# Mutating a nanobody against a Kocuria HTH cro/C1-type domain-containing protein

The target, an HTH cro/C1-type domain-containing protein from Kocuria: MAERARLFALNLRAAAGSRTLRELGALTGVDHTALSRILDGHVWPDGYTIARLEVRLGVSLWPPYEE

The starting nanobody, numbered sequentially like the target: QVQLVESGGGPVEAGGSLRLSCAASGRTSSIIYMAWFRQAPGKEREFLSVLKWSSGVSSIADSVKGRFTMSRDPAKITVYLQMNGLKPEDTAVYYCAAIRSGFLTRLRTPSGYDDWGQGTQVTVSS

This is the structural model for those sequences.
């Protein structure tokens, strides 16, 4: 399960592009401290946080691949 | 596969309101996101809103923010588009779409969507 947290963080970095944490927080409505912990792979975000990130960034970030 | 059926379109005068509905059937437990798009004659499909099914969290395109809102009824497996302050430029066929799977899928682009409804016509007269 640590692999999920790392993959999510990589996906979030890719979707965030060159935005600062402050810019990403303003765009997504997720506190910049929480974003920092998620991007470092320290915290697995809850489903509401994941959904806010996804719909505000316009890309899916967490699809466990199903056949 | 999921079948999507839009309803609630029709003629409306400028400044008016409509609520569109999109009912899902089939393998609805596989739905991850649902979205609204529209297509005016001679134009490409335009993204309007997307909702993540599990949470109901949604986002609205800037072009219609403040006028359109998206919501869901999980008991009826239905999403809605509430459209207020309608303008003649909102005249289009409105489509409901769903994503059932995907990795790093673009939510605002039609190519990311697995299932589409037939569309419902909205015509706004001046």

All structures and effects on binding are computed and have yet to be tested by experiment.

## Alanine in place of Leu107

Alanine in place of the binder's Leu107, in CDR3, is expected to weaken binding greatly. Leucine rests against the target's Glu54, Gly58 and Val59, where a helix gives way to a loop, and forms a backbone hydrogen bond with Gly58. The mutant has no reliable modeled pose, suggesting that a methyl group is too small to anchor CDR3 here. The starting design remains the reference.

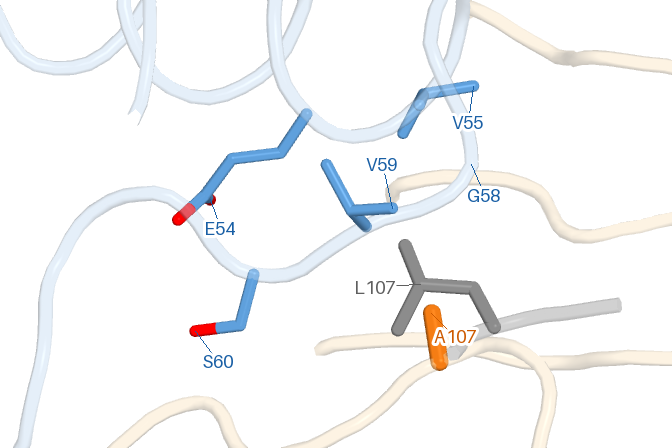
Alanine in place of Leu107 near target Glu54, Gly58 and Val59, with the old side chain gray, the new one orange and target residues blue. Only one of the repeated predictions is pictured each time, with dashes for its possible hydrogen bonds; the text counts only contacts that most of the models share.

## Isoleucine in place of Thr105

Our model estimates that isoleucine in place of Thr105, also in CDR3, leaves binding about the same. Both residues hydrogen-bond to the target's Ser60 through their backbone, so the threonine hydroxyl appears dispensable. The reference keeps threonine.

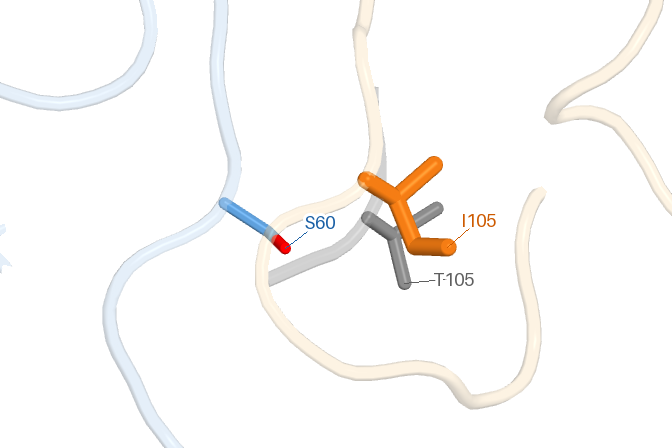
Isoleucine in place of Thr105, with target Ser60.

## Proline in place of Ser55

When proline replaces the binder's Ser55, in CDR2, predicted binding improves. Serine only grazes the target's Ala51, whereas proline lies against Tyr48 on the same helix. Its nonpolar ring probably suits the aromatic surface and may also stiffen the loop. This mutant becomes the reference.

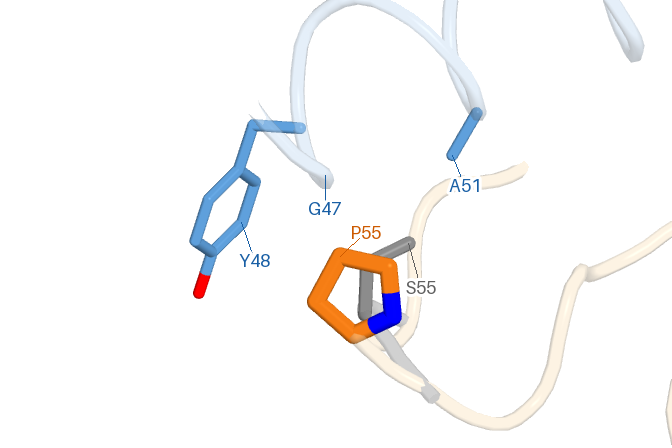
Proline in place of Ser55, with target Gly47, Tyr48 and Ala51.

## Lysine in place of Leu107 and threonine in place of Arg108

Lysine at binder position 107 with threonine at 108 is expected to weaken binding severely. In the reference, Arg108 extends the leucine's footprint, touching the target's Gly58 and hydrogen-bonding to the backbone of Val55 and Arg56. The mutant cannot be placed with confidence. A charge at 107 or a short side chain at 108 could be responsible, and neither is kept.

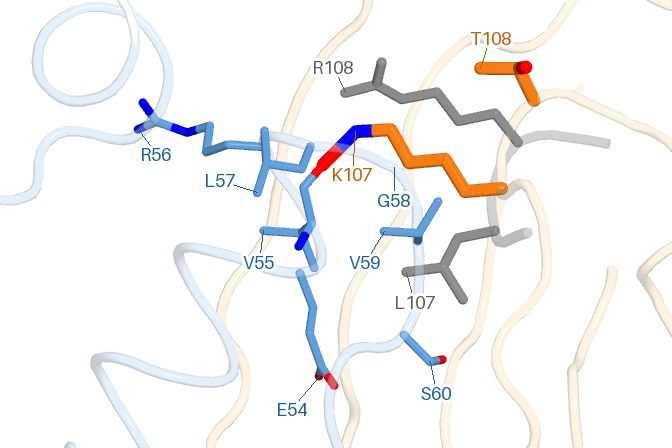
Lysine in place of Leu107 and threonine in place of Arg108, with target Glu54 through Ser60.

## Alanine in place of Phe103

Our model estimates that alanine in place of Phe103, in CDR3, makes little difference to binding. The ring merely brushes the target's Ser60, Pro63 and Tyr65. Alanine touches Pro64 and forms a backbone hydrogen bond with Pro63, with no evident net gain. The reference is unchanged.

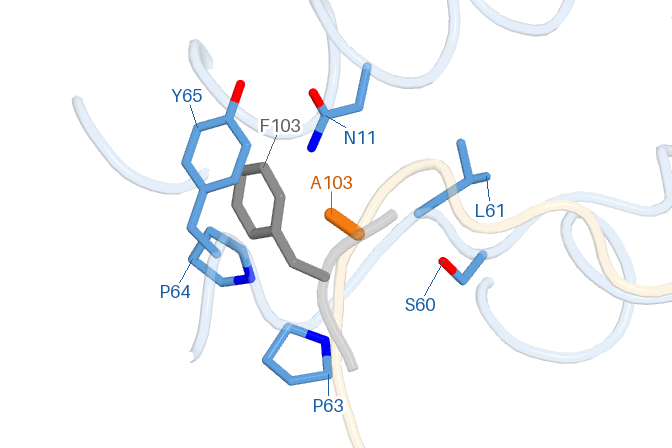
Alanine in place of Phe103, with target residues including Ser60, Pro63, Pro64 and Tyr65.

## Serine in place of Val57

When serine replaces the binder's Val57, in CDR2, computed binding declines. Valine spans Tyr48, Ala51 and Arg52 on the target helix, while serine reaches only Ala51. A small polar group seems a poor cover for this surface, and valine stays.

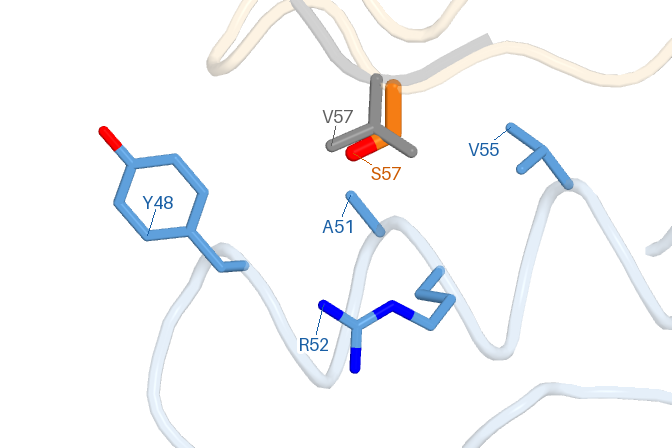
Serine in place of Val57, with target Tyr48, Ala51, Arg52 and Val55.

## Methionine in place of Val50 and phenylalanine in place of Leu104

Methionine at binder position 50, in CDR2, with phenylalanine at 104, in CDR3, is expected to weaken binding. Methionine meets the target's Val55 just as valine does. Phenylalanine retains the leucine's contact with target Asn11 and its backbone bond to Ser60, but trades Leu61 for Ala14, Ala15 and Val59. The binder's Leu107 also picks up target Ser60. This broader contact does not explain the decline, which cannot be assigned to either mutation. Both are dropped.

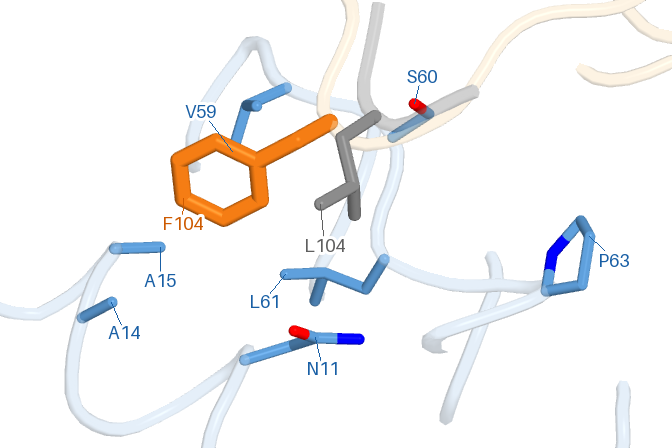
Phenylalanine in place of Leu104, with target residues including Asn11, Ala14, Ala15, Val59 and Leu61.

## Glutamate in place of Leu107

Our model estimates that glutamate in place of the binder's Leu107 diminishes binding sharply. No dependable pose emerges. A carboxylate would be costly to bury against the target's Gly58 and Val59, and its Glu54 may repel it. Leucine stays.

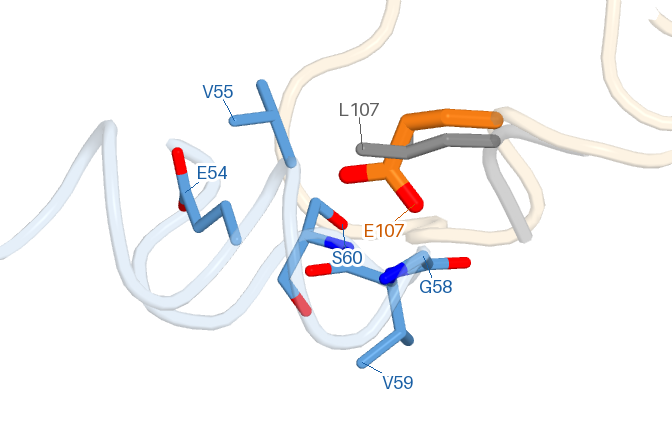
Glutamate in place of Leu107, laid onto the earlier design's pose, with target Glu54, Gly58 and Val59.

## Tyrosine in place of Leu107

When tyrosine takes the place of the binder's Leu107, predicted binding falls steeply. The pose is again uncertain, so no new contacts can be trusted. The long, hydroxyl-tipped side chain may fit poorly where leucine meets the target's Glu54, Gly58 and Val59. The reference stands.

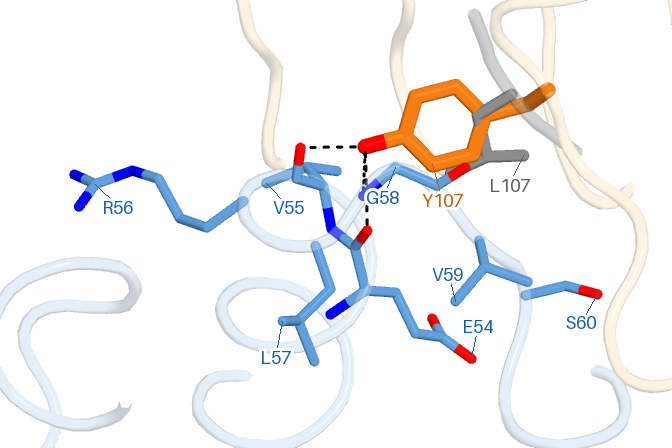
Tyrosine in place of Leu107, with target Glu54 through Ser60.

## Alanine in place of Phe103 and phenylalanine in place of Leu107

Alanine at binder position 103 with phenylalanine at 107 is expected to leave binding roughly as it is. Alanine makes only glancing contacts. Phenylalanine preserves the leucine's interactions and adds the target's Val55 and Ser60, while the binder's Arg108 loses its bond to target Val55 and its contact with Gly58. A ring can evidently fit, at least alongside Ala103, which points to the hydroxyl as tyrosine's likely problem. Neither mutation is carried forward.

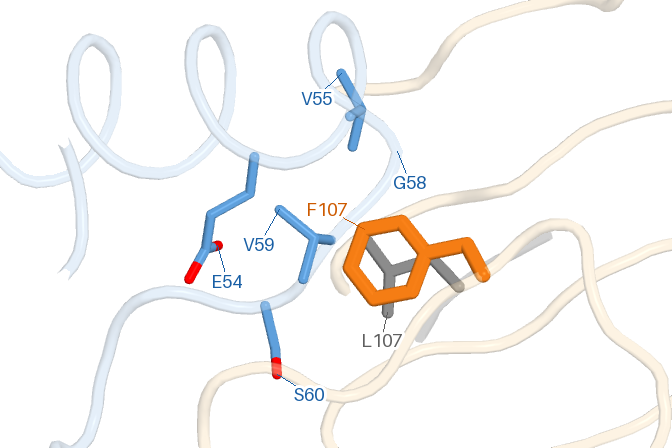
Phenylalanine in place of Leu107, with target Glu54, Val55, Gly58, Val59 and Ser60.

## Glycine in place of Phe103 and tyrosine in place of Arg108

Our model estimates that glycine at binder position 103 with tyrosine at 108 boosts binding. Glycine just skims the target's Ser60, and the binder's Leu104 loses its backbone bond to that residue. Tyrosine keeps the arginine's contact with target Gly58 and its bonds to the Val55 and Arg56 backbone, and adds contact with Leu57. Extra nonpolar packing or a freer loop might help, but the two mutations are not tested separately. Both enter the reference.

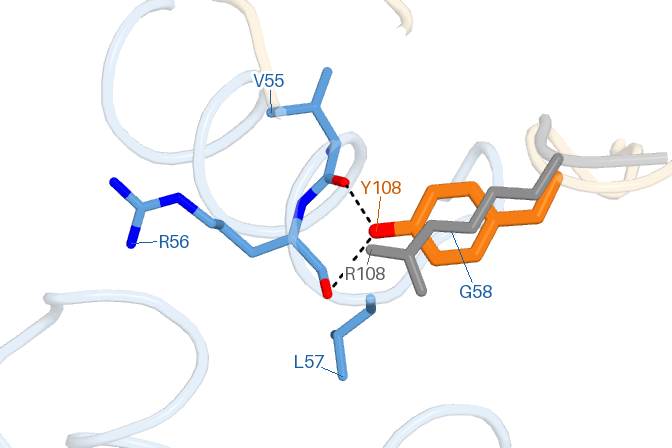
Tyrosine in place of Arg108, with target Val55, Arg56, Leu57 and Gly58.

## Glycine in place of Leu104

When glycine replaces the binder's Leu104, modeled binding improves. Leucine lies against the target's Asn11 and Leu61, whereas glycine has no persistent contact, although the neighboring Thr105 now settles against target Ser60. Removing bulk may let CDR3 sit more comfortably, an idea consistent with the decline in the mutant carrying phenylalanine here. This mutant becomes the reference.

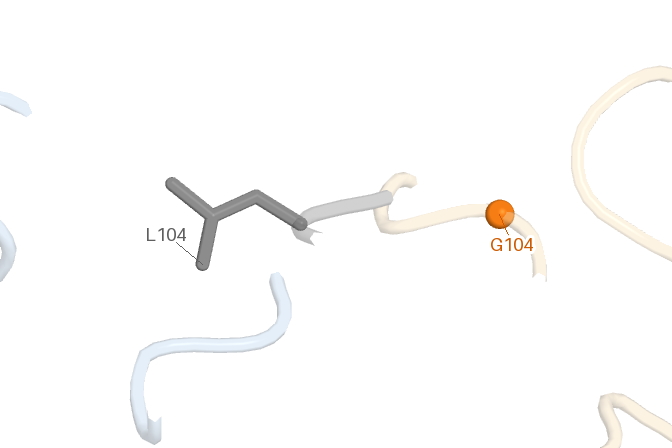
Glycine in place of Leu104, with the old binder laid onto the new pose and no target residue near enough to draw.

## Threonine in place of Ser59

Threonine in place of the binder's Ser59, in CDR2, is expected to have little effect on binding. Both touch the target's Val55, but only serine hydrogen-bonds to its backbone. That bond may matter little, or the added methyl group may compensate. Serine stays.

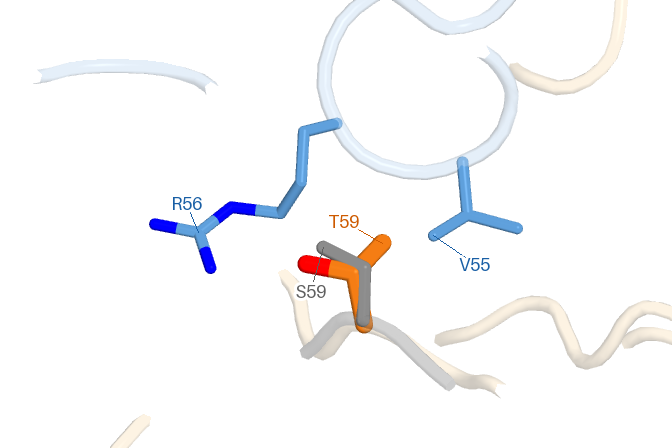
Threonine in place of Ser59, with target Val55 and Arg56.

## Tyrosine in place of Leu107, alongside Gly103, Gly104 and Tyr108

Our model estimates that tyrosine in place of Leu107 greatly diminishes binding in this reference too. The leucine's contacts with the target's Glu54, Gly58 and Val59 give way to an unsettled pose. Trimming nearby binder side chains apparently does not make tyrosine acceptable, so leucine is retained.

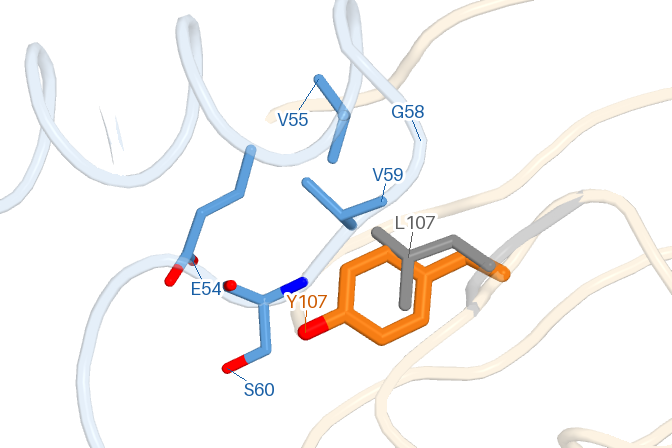
Tyrosine in place of Leu107, with target Glu54, Val55, Gly58, Val59 and Ser60.

## Arginine in place of Leu107

When arginine replaces the binder's Leu107, predicted binding drops sharply. Arginine could in principle pair with the target's Glu54, yet no credible pose results. With glutamate also failing, the site seems to need nonpolar bulk rather than either charge. The reference is unchanged.

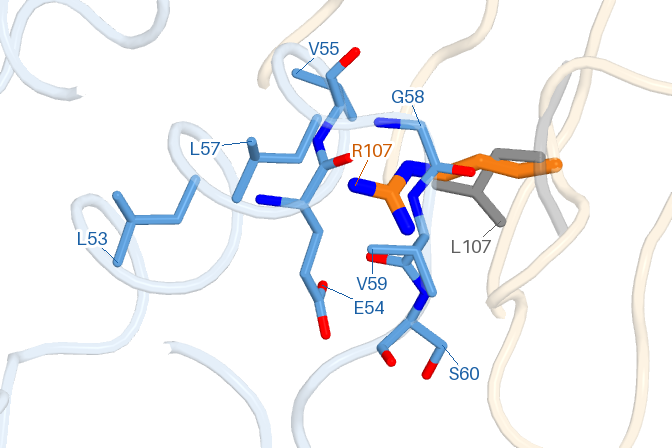
Arginine in place of Leu107, laid onto the earlier design's pose, with target residues including Glu54, Gly58 and Val59.

## Proline in place of Arg106

Proline in place of the binder's Arg106, in CDR3, is expected to improve binding. Both residues have only slight contact with the target's Gly58 and Val59, so the benefit is probably indirect. The binder's Gly103 gains backbone hydrogen bonds to target Ser60 and Trp62, and Gly104 gains one to Ser60, while Thr105 no longer packs there. Proline may hold the glycine-rich loop in a shape that pairs with the target's backbone. This mutant becomes the reference.

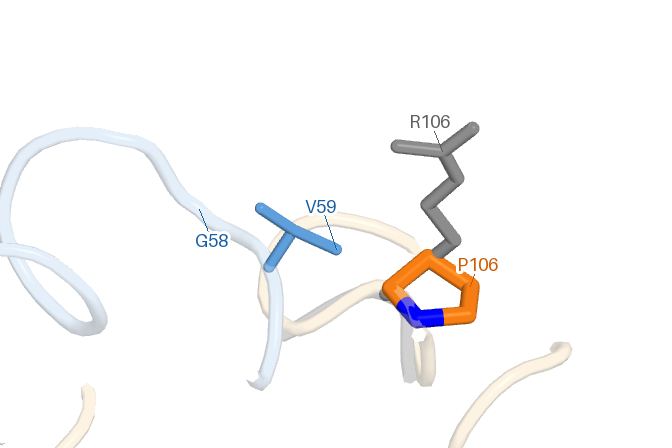
Proline in place of Arg106, with target Gly58 and Val59.

## What the target wants from a binder

The best design carries Pro55, Gly103, Gly104, Pro106 and Tyr108, and is predicted to bind far better than the starting nanobody: QVQLVESGGGPVEAGGSLRLSCAASGRTSSIIYMAWFRQAPGKEREFLSVLKWSPGVSSIADSVKGRFTMSRDPAKITVYLQMNGLKPEDTAVYYCAAIRSGGGTPLYTPSGYDDWGQGTQVTVSS

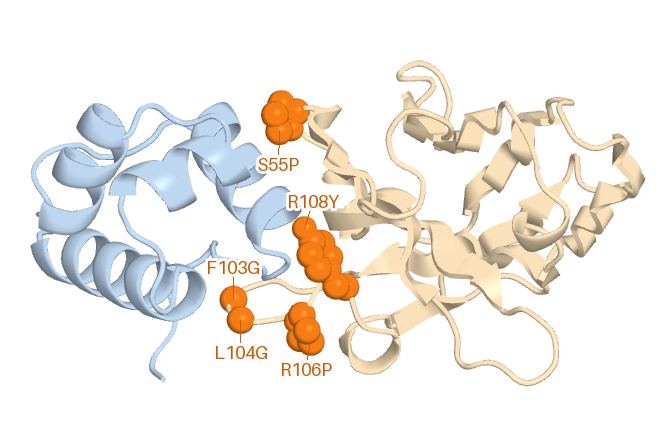
The final complex, with the target pale blue, the binder pale orange and side chains that differ from the start as orange spheres.

Along the target's helix, the predictions favor compact nonpolar side chains: the binder's Pro55 and Val57 over target Tyr48 and Ala51, and its Val50 against target Val55. Serine is the poorer choice at binder positions 55 and 57, while serine and threonine serve about equally at 59. The binder's Tyr33 hydrogen-bonds to target Glu54 and Ser60, and its Lys52 forms a salt bridge with Glu54, though neither is tested by mutation.

Where the helix ends, the predictions favor a sizable, wholly nonpolar residue at binder position 107. Leucine suits it, and phenylalanine is tolerated alongside Ala103. Alanine, tyrosine and charged residues are best avoided. At binder position 108, tyrosine and arginine both reach the target's Val55 and Arg56 backbone, with tyrosine in the preferred design.

Along the target's loop at Ser60 and Trp62, the predictions favor backbone hydrogen bonds over added bulk. Binder positions 103 to 105 supply these bonds, with glycines at 103 and 104 and a proline at 106 that probably holds them in place.